Q: How does a binder grip a surface where greasy side chains sit among charged ones and exposed backbone groups? The site is on a Spirochaetota protein annotated as twitching motility protein PilT, possibly one domain of it, and the binder is a nanobody.

Target: MNILLDTHIALWSLVDDSRLDKKARTMIEREDNRIFWSVASMWEVAIKHSLKPDRIPLSGAEFLHYCEQAGYECLPIRERHVMALESLPLIHADPFDRILVSQALAEAMVLLTHDTILSGYGEPVVVV

Starting nanobody: QVQLVESGGGLVQPGGSLRLSCAASGFDIKLSKMGWYRQAPGKQRELVARFRPFGGIEYADSVKGRFTISGDNAKNTVYLQMNSLKPEDTAVYYCNANPSKFLRPFNRPAYWGQGTQVTVSS

Predicted structure:
């Protein structure tokens, strides 16, 4: 299956963080799964690193580099992703989460997340 | 090929200081769990200090306030600053690395250095 990582899952996988649970590890490690990272996550990392480097210790450039080292595939933001965003219910306001959900819907991907509020978007979201 | 090369051990008087270095090659320490362990004769190897990439430094109770773990990502090197040394700190000190299993090459095991002797005696 095609799996889009949310920003935190991507970061936790890169550093092998103990907060990444066994289900998520199994899904990322399966050879028949294709693992994607979004340019939206790179954008979020770049902003948060510049503002609070102690919270997000990777720069955007480092995030890109390590995602490549992990063998994750890049998912650019496309017009159809932004169009899909307009159809999302207003469950919460985080623009990075919302574009990730929209990308997962538009590309028929599973969005892997730790954030339980995202389960409200339904079927593309897998909470781990 | 992964290597951990420890240095900085030696003989020192009680109350003295030493700085241990662990130079890593073949992986980035920035995304790795890195630590120092020690083993005194006839004792089990014990954790001294451990650092995780997203915060979380852990010290053994016996060294808190005296020892400091740090890293220099540019040199790919981890340090252990040991102050106020006591005879009970006498041990072989080992660097330990756990690279991320998700970075190429995948699923690397834990690695250990060769050890460096620290002797604290009058």
């Amino acid at each position: 299956m095609n799996i889009l990582l949310d920003t935190h899952i991507a970061l936790w996988s890169l550093v092998d963080d103990s907060r990444l649970d066994k289900k998520a590890r199994t899904m990322i490690e399966r050879e028949d799964n294709r693992i994607f990272w979004s340019v939206a996550s790179m954008w979020e990392v770049a902003i948060k690193h510049s503002l609070k480097p102690d919270r997000i210790p990777l720069s955007g450039a480092e995030f890109l580099h390590y995602c490549e080292q992990a063998g994750y595939e890049c998912l650019p933001i496309r017009e159809r992703h932004v169009m899909a965003l307009e159809s999302l219910p207003l469950i919460h306001a985080d623009p990075f989460d919302r574009i990730l959900v929209s990308q997962a819907l538009a590309e028929a991907m599973v969005l892997l997340t730790h954030d339980t509020i995202l389960s409200g978007y339904g079927e593309p979201v897998v909470v781990v | 090929q992964v290597q951990l090369v420890e240095s900085g051990g030696g003989l020192v008087q009680p109350g003295g200081s030493l700085r241990l270095s662990c130079a890593a090659s073949g992986f980035d320490i920035k995304l790795s769990k890195m630590g120092w362990y020690r083993q005194a004769p006839g004792k089990q190897r014990e954790l001294v200090a451990r650092f995780r990439p997203f915060g979380g430094i852990e010290y053994a109770d016996s060294v808190k306030g005296r020892f400091t773990i740090s890293g220099d990502n540019a040199k790919n090197t981890v340090y252990l600053q040991m102050n106020s040394l006591k005879p009970e700190d006498t041990a072989v000190y080992y660097c330990n690395a756990n690279p991320s299993k998700f970075l190429r090459p995948f699923n690397r095991p834990a690695y250990w250095g060769q050890g460096t002797q620290v002797t604290v005696s009058s």

A: It has to cover the nonpolar patches while offering partners to any polar groups it takes away from water. All structures and binding effects discussed here are computed, not measured. Numbering runs sequentially along each chain, without an antibody scheme, and each mutant is built on the best design so far, the template.

Q: In the binder's CDR2, Phe54 rests on target Leu11, Trp12, Val15 and Pro57. What does Phe54→Met do?

A: Predicted affinity rises, and this mutant becomes the template. Met54 keeps the contacts with target Leu11, Trp12 and Pro57, drops Val15, and hydrogen-bonds through its backbone to target Arg19. A flexible nonpolar chain may let the loop settle more comfortably than a rigid ring does.

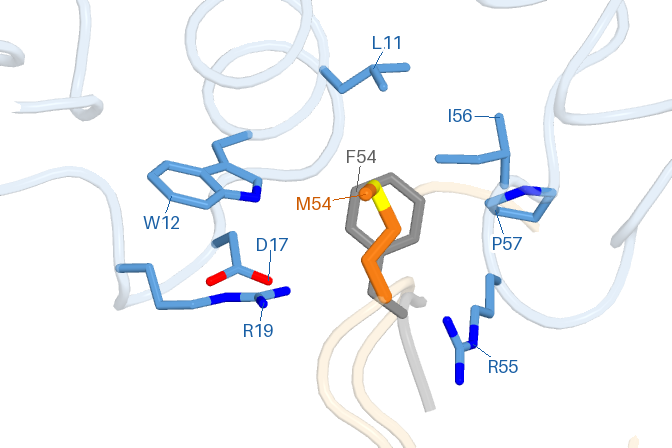
Phe54→Met beside target Leu11, Trp12, Arg19 and Pro57, with the old side chain gray, the new one orange and target residues blue. Here and below, any dashes link polar atoms that lie close in one sampled model; the text counts only contacts that most of the models share.

Q: What about Asp28→Leu with Phe102→Asn? Asp28 in CDR1 hydrogen-bonds to target Tyr66, while Phe102 in CDR3 nestles among target Ser13, Asp16, Leu20, Arg25, Ile28 and Glu29.

A: The pair ranks far worse, and no reliable bound structure emerges. Leucine cannot make the side-chain hydrogen bond, and asparagine offers much less nonpolar surface than the ring. Either loss could be responsible.

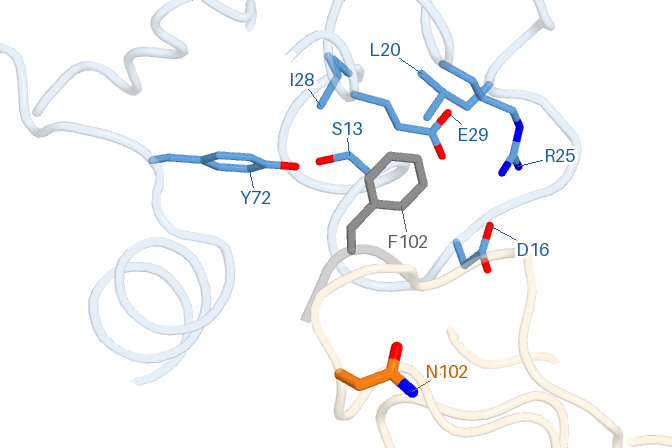
Phe102→Asn, overlaid on the template's pose, among target Leu20, Arg25, Ile28 and Glu29.

Q: Binder Lys30 forms a salt bridge with target Glu62 and a hydrogen bond to the backbone of target Pro57. Binder Lys101 lies against target Asp16 and bonds to it through its own backbone. How do Lys30→Ser and Lys101→Glu fare together?

A: Predicted affinity falls sharply, leaving the binding geometry uncertain. Serine gives up the salt bridge, and glutamate may be repelled by target Asp16, but the two effects cannot be separated.

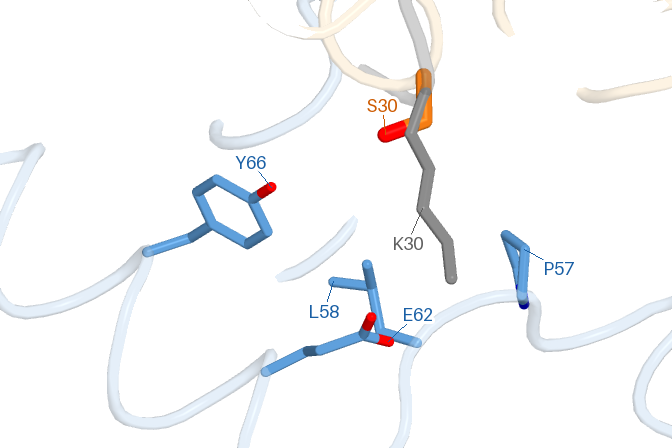
Lys30→Ser, overlaid on the template's pose, near target Pro57, Leu58 and Glu62.

Q: Ser100 in CDR3 hydrogen-bonds to the backbone of target Ser13 and Leu14 and touches target Val15. What happens with Ser100→Asn?

A: It is predicted to bind far worse, with no dependable placement on the target. Asparagine can form hydrogen bonds too, but its amide probably reaches too far for a spot so close to the target's backbone.

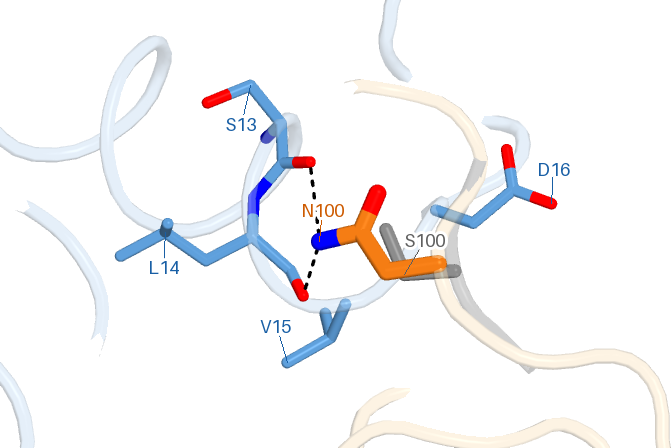
Ser100→Asn beside target Ser13, Leu14, Val15 and Asp16.

Q: Pro105, also in CDR3, has no lasting contact with the target. What about Pro105→Arg?

A: That ranks worse. Arg105 reaches target Gln69, but contacts shift along the loop. Binder Lys101 gains a salt bridge to target Glu29, comes near the like-charged target Arg25, and loses its backbone bond to target Asp16. Binder Ser100 loses its bond to target Leu14 and now touches Asp16, which binder Phe102 no longer does. Proline may therefore help by holding the loop in shape.

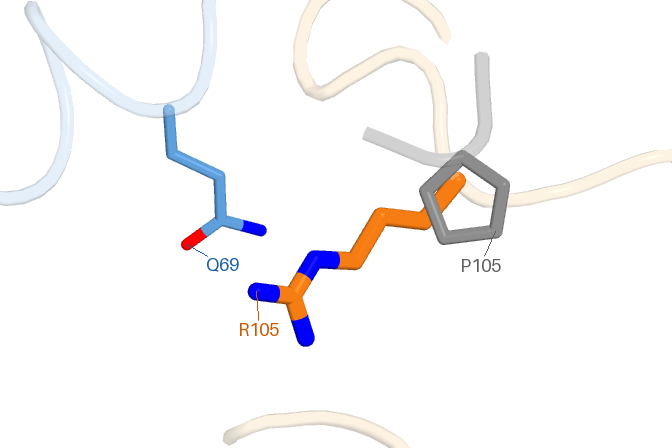
Pro105→Arg beside target Gln69.

Q: Ser32 in CDR1 also lacks a steady partner on the target. How does Ser32→Ala compare?

A: Predicted affinity is essentially unchanged, and the template keeps serine. Alanine makes no steady contact either, so this hydroxyl seems to matter little.

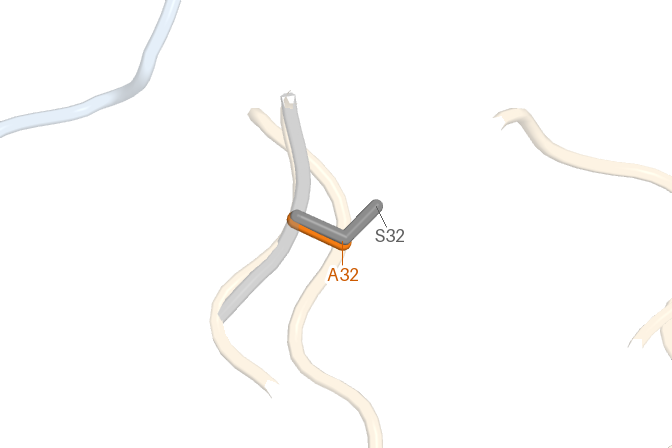
Ser32→Ala, with no target residue near enough to draw.

Q: Suppose Met54→Leu comes with Ser100→Ala. Met54 touches target Leu11, Trp12 and Pro57 and bonds to Arg19, while Ser100 bonds to target Ser13 and Leu14.

A: The mutant ranks far worse, and its contacts cannot be assigned with confidence. Alanine lacks the bonding hydroxyl, and branched leucine may fit less easily than methionine. Neither swap can be blamed alone.

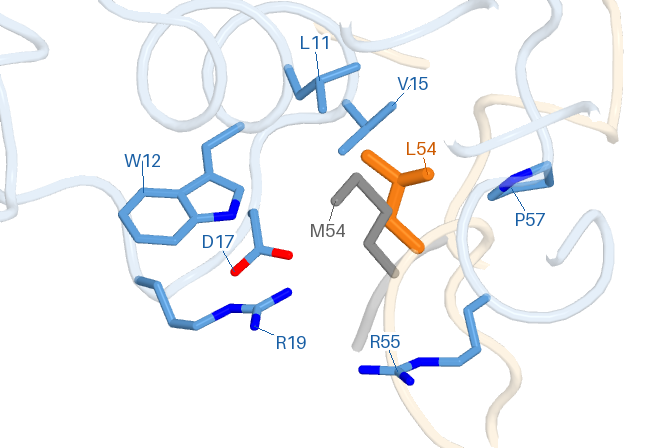
Met54→Leu near target Leu11, Trp12, Val15 and Pro57.

Q: What of Lys30→Arg with Leu103→Phe? Lys30 pairs with target Glu62 and the Pro57 backbone, and Leu103 in CDR3 leans on target Tyr66, Gln69 and Ala70.

A: Predicted affinity falls steeply, without a trustworthy model of the complex. One swap preserves charge and the other nonpolar character, yet both add bulk and change shape. At least one position may have little room for that.

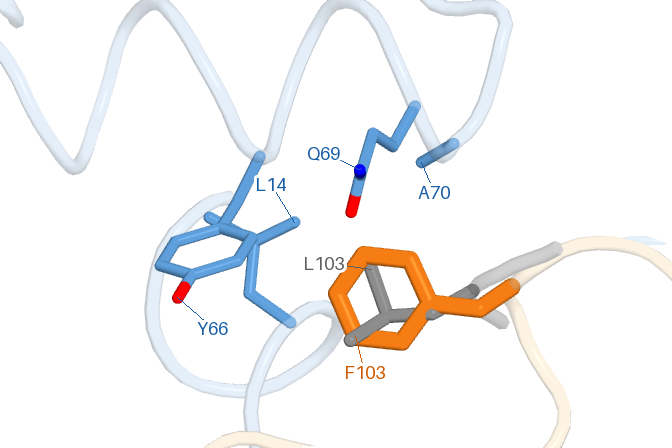
Leu103→Phe near target Leu14, Tyr66, Gln69 and Ala70.

Q: Binder Ser100 touches target Val15 alongside its two hydrogen bonds. What does Ser100→Leu give?

A: A mutant predicted to bind far worse, with no clear bound arrangement. Leucine might suit a valine neighbor in isolation, but here it removes the hydroxyl and probably crowds polar backbone groups.

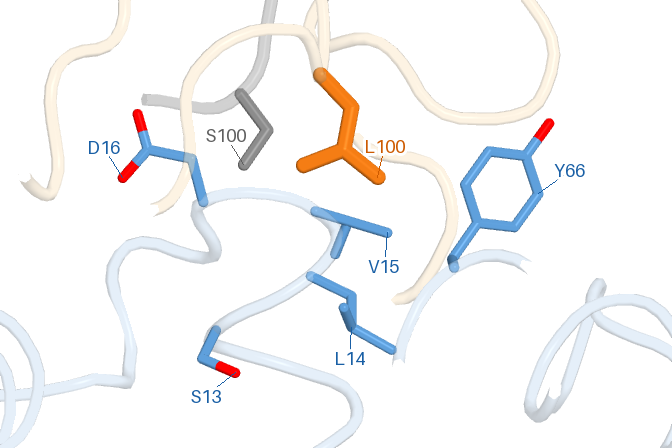
Ser100→Leu among target Ser13, Leu14, Val15 and Tyr66.

Q: Gly55 in CDR2 only grazes target Asp17 and Arg19. And Gly55→Asp?

A: It ranks about the same, so glycine stays. The new carboxylate sits near target Asp17, a like charge, and the contacts do not explain why this carries no evident cost.

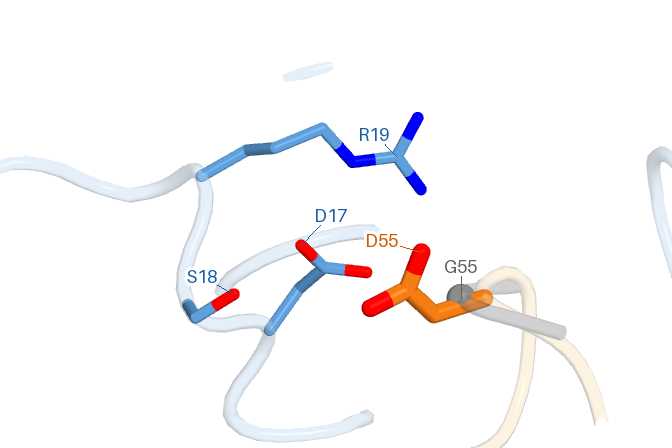
Gly55→Asp near target Asp17, Ser18 and Arg19.

Q: How about Leu103→Asp, where the leucine lies against target Tyr66, Gln69 and Ala70?

A: There is a large fall in predicted affinity, and the binder's position is unresolved. A short, charged side chain is costly to strip of water and probably covers this largely nonpolar patch poorly.

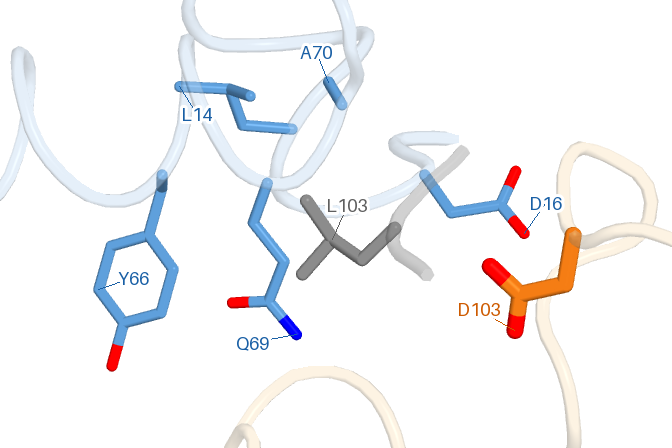
Leu103→Asp, overlaid on the template's pose, near target Tyr66, Gln69 and Ala70.

Q: Binder Phe102 sits in the pocket that includes target Leu20, Arg25 and Ile28. What follows from Phe102→Trp?

A: It ranks far worse and yields no convincing complex. Being aromatic is evidently not enough, and the larger indole may exceed the space that a phenyl ring fills.

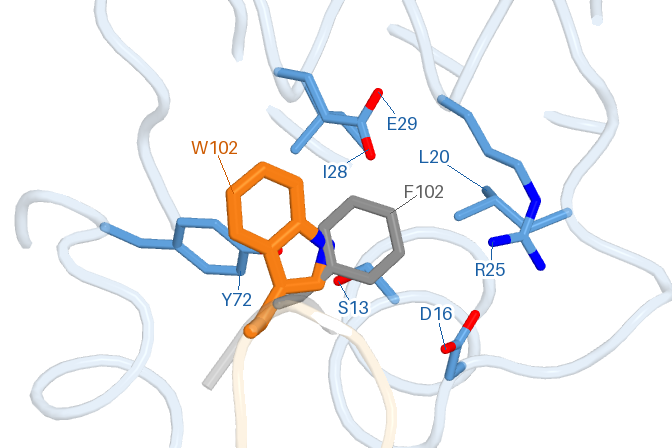
Phe102→Trp, overlaid on the template's pose, among target Leu20, Arg25, Ile28 and Tyr72.

Q: Consider Leu31→Val with Arg104→Lys. Leu31 in CDR1 touches target Val15, Leu58 and Tyr66. Arg104 in CDR3 bonds to the backbone of target Glu68 and pairs backbone to backbone with target Gln69.

A: This mutant is predicted to bind better, and both swaps join Met54 in the template. Val31 keeps target Val15 and Tyr66 but releases Leu58. Lys104 gives up the Glu68 bond, retains the backbone pairing, and adds packing and another backbone hydrogen bond to Gln69. Binder Asp28 also closes against target Tyr66, and binder Lys30 against target Glu62. Smaller side chains may allow closer seating, though neither swap can take the credit alone.

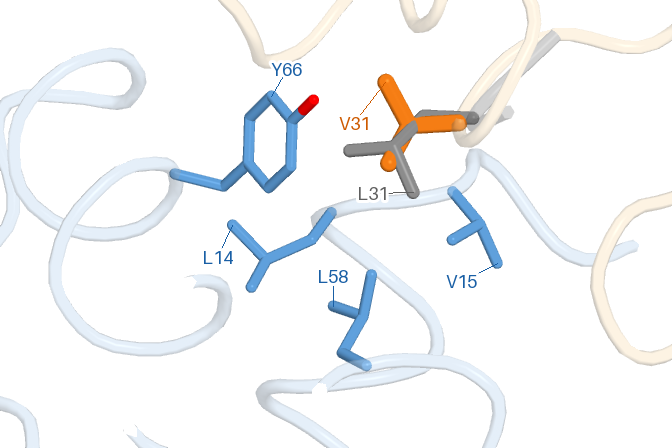
Leu31→Val among target Leu14, Val15, Leu58 and Tyr66.

Q: With Val31 on target Val15 and Tyr66, and binder Phe106 on target Ala70, what do Val31→Gln and Phe106→Leu do?

A: Together they rank far worse than the new template, and the interface cannot be modelled reliably. Glutamine brings an amide to a nonpolar patch, while leucine may cover Ala70 less well. Either could contribute.

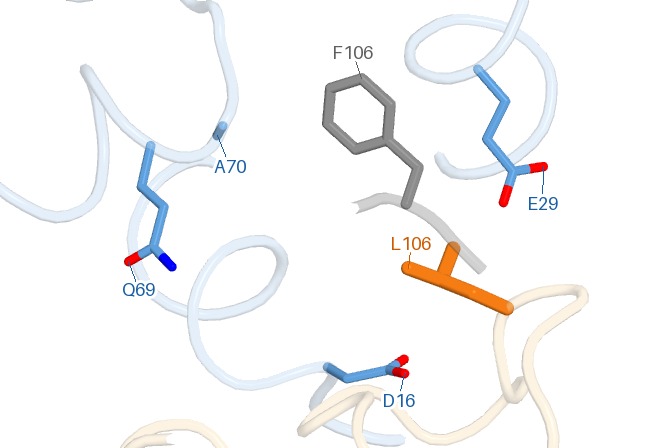
Phe106→Leu, overlaid on the template's pose, near target Gln69 and Ala70.

Q: What about Ser100→Asp, at the serine that bonds to the backbone of target Ser13 and Leu14?

A: Predicted affinity falls a long way, with no settled binding mode. Aspartate's charged side chain cannot donate a hydrogen bond as serine's does, and it may be repelled by backbone oxygens or target Asp16.

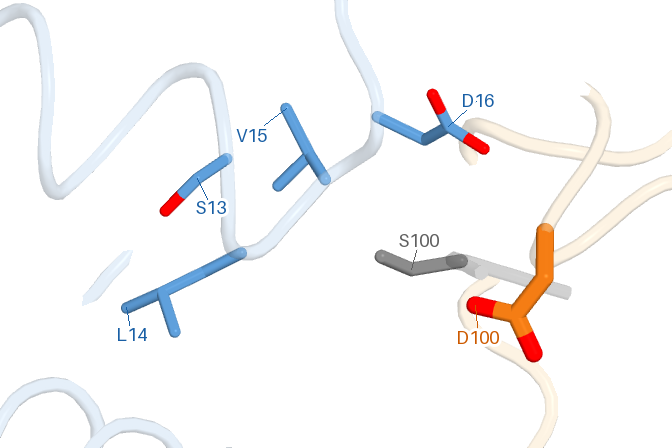
Ser100→Asp, overlaid on the template's pose, beside target Ser13, Leu14 and Asp16.

Q: Binder Lys33 touches target Asp16 and bonds to its backbone, while Val31 meets target Val15 and Tyr66. How does Val31→His with Lys33→Glu rank?

A: Far worse, and the modelled complex is too uncertain to read. Glutamate would put negative charge near target Asp16, and histidine is larger and more polar than valine. Their shares of the loss are unknown.

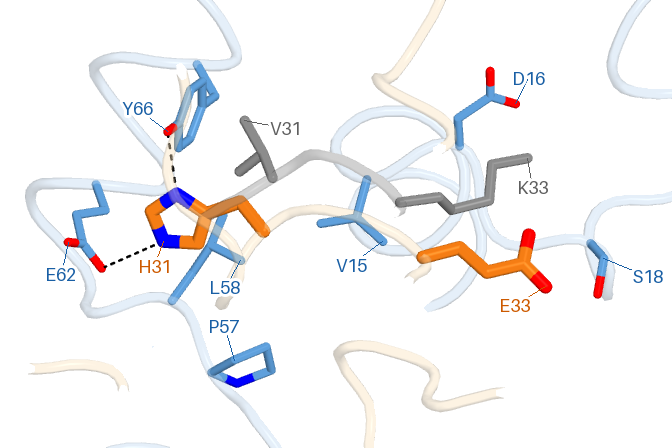
Val31→His and Lys33→Glu near target Val15, Asp16, Leu58 and Tyr66.

Q: And Ser100→His with Phe102→Ile? The serine bonds to target Ser13 and Leu14, and the ring sits by target Leu20, Arg25 and Ile28.

A: The combination is predicted to bind far worse. His100 now touches target Tyr66, and Ile102 touches target Gln69. Binder Leu103 loses both of those partners, and binder Lys104 loses its backbone pairing with Gln69. The loop appears displaced, perhaps because one or both new residues fit their original sites poorly.

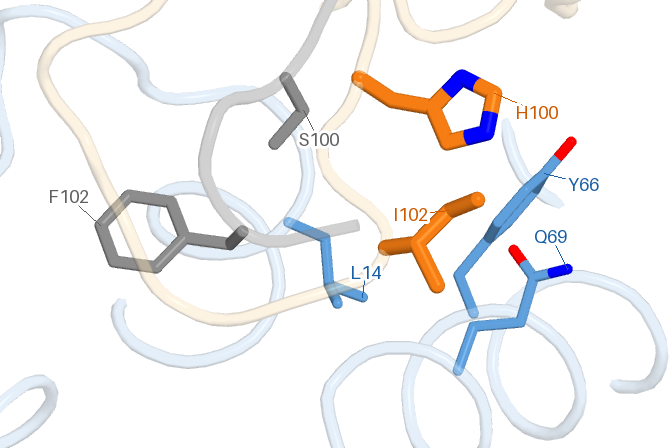
Ser100→His and Phe102→Ile near target Leu14, Tyr66 and Gln69, with the template overlaid on the mutant's pose.

Q: What happens when Lys30→Arg accompanies Ser100→Gln? Lys30 engages target Pro57, Leu58 and Glu62, and Ser100 engages target Ser13, Leu14 and Val15.

A: Predicted affinity falls heavily, and no credible docking results. Glutamine is plausibly too long, in line with the other large replacements for Ser100, but arginine may contribute too.

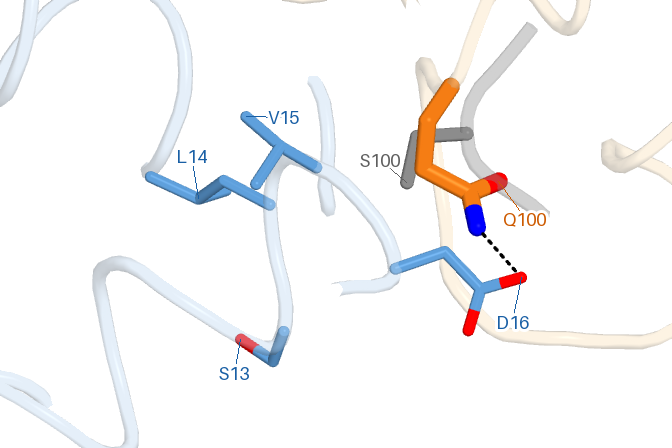
Ser100→Gln beside target Ser13, Leu14, Val15 and Asp16.

Q: Which design ranks best overall?

A: The one carrying Leu31→Val, Phe54→Met and Arg104→Lys. It ranks far better than the start, with a confidently predicted interface in which Met54 also touches target Val15.

Its sequence: QVQLVESGGGLVQPGGSLRLSCAASGFDIKVSKMGWYRQAPGKQRELVARFRPMGGIEYADSVKGRFTISGDNAKNTVYLQMNSLKPEDTAVYYCNANPSKFLKPFNRPAYWGQGTQVTVSS

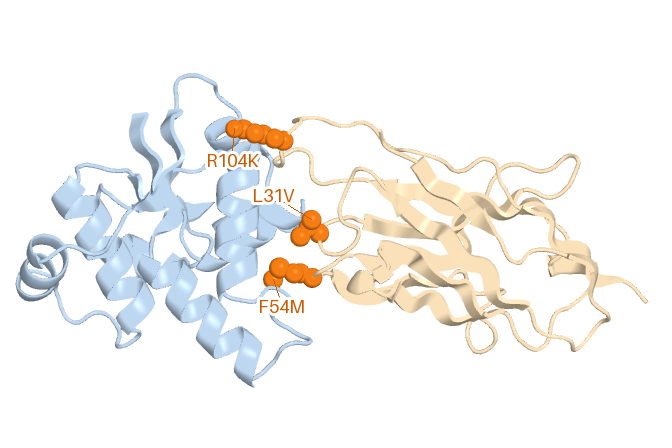
The whole final complex, with the target pale blue, the binder pale orange and the side chains that differ from the start as orange spheres.

Q: So what does this target want from a binder?

A: In CDR3, the predictions favor a small hydroxyl at 100 for the backbone of target Ser13 and Leu14, a phenyl ring at 102 for the pocket around target Leu20 and Ile28, and a nonpolar leucine at 103 against target Tyr66. Single swaps support each of these, as well as proline at 105.

They also favor flexible, nonpolar methionine at 54, against target Leu11 and Trp12. On the less direct evidence of paired swaps, they favor compact valine at 31 and lysines at 30, 33 and 104, facing target Glu62, Asp16 and Gln69 respectively. Binder Asp28, Pro53 and Phe106 complete the interface on target Tyr66, Val15 and Ala70.

The predictions argue against enlarging positions 100 or 102, placing an acid at 103, and probably reversing the charge of the lysines beside target Asp16. Positions 32 and 55 each tolerate the one swap tried, with no predicted gain.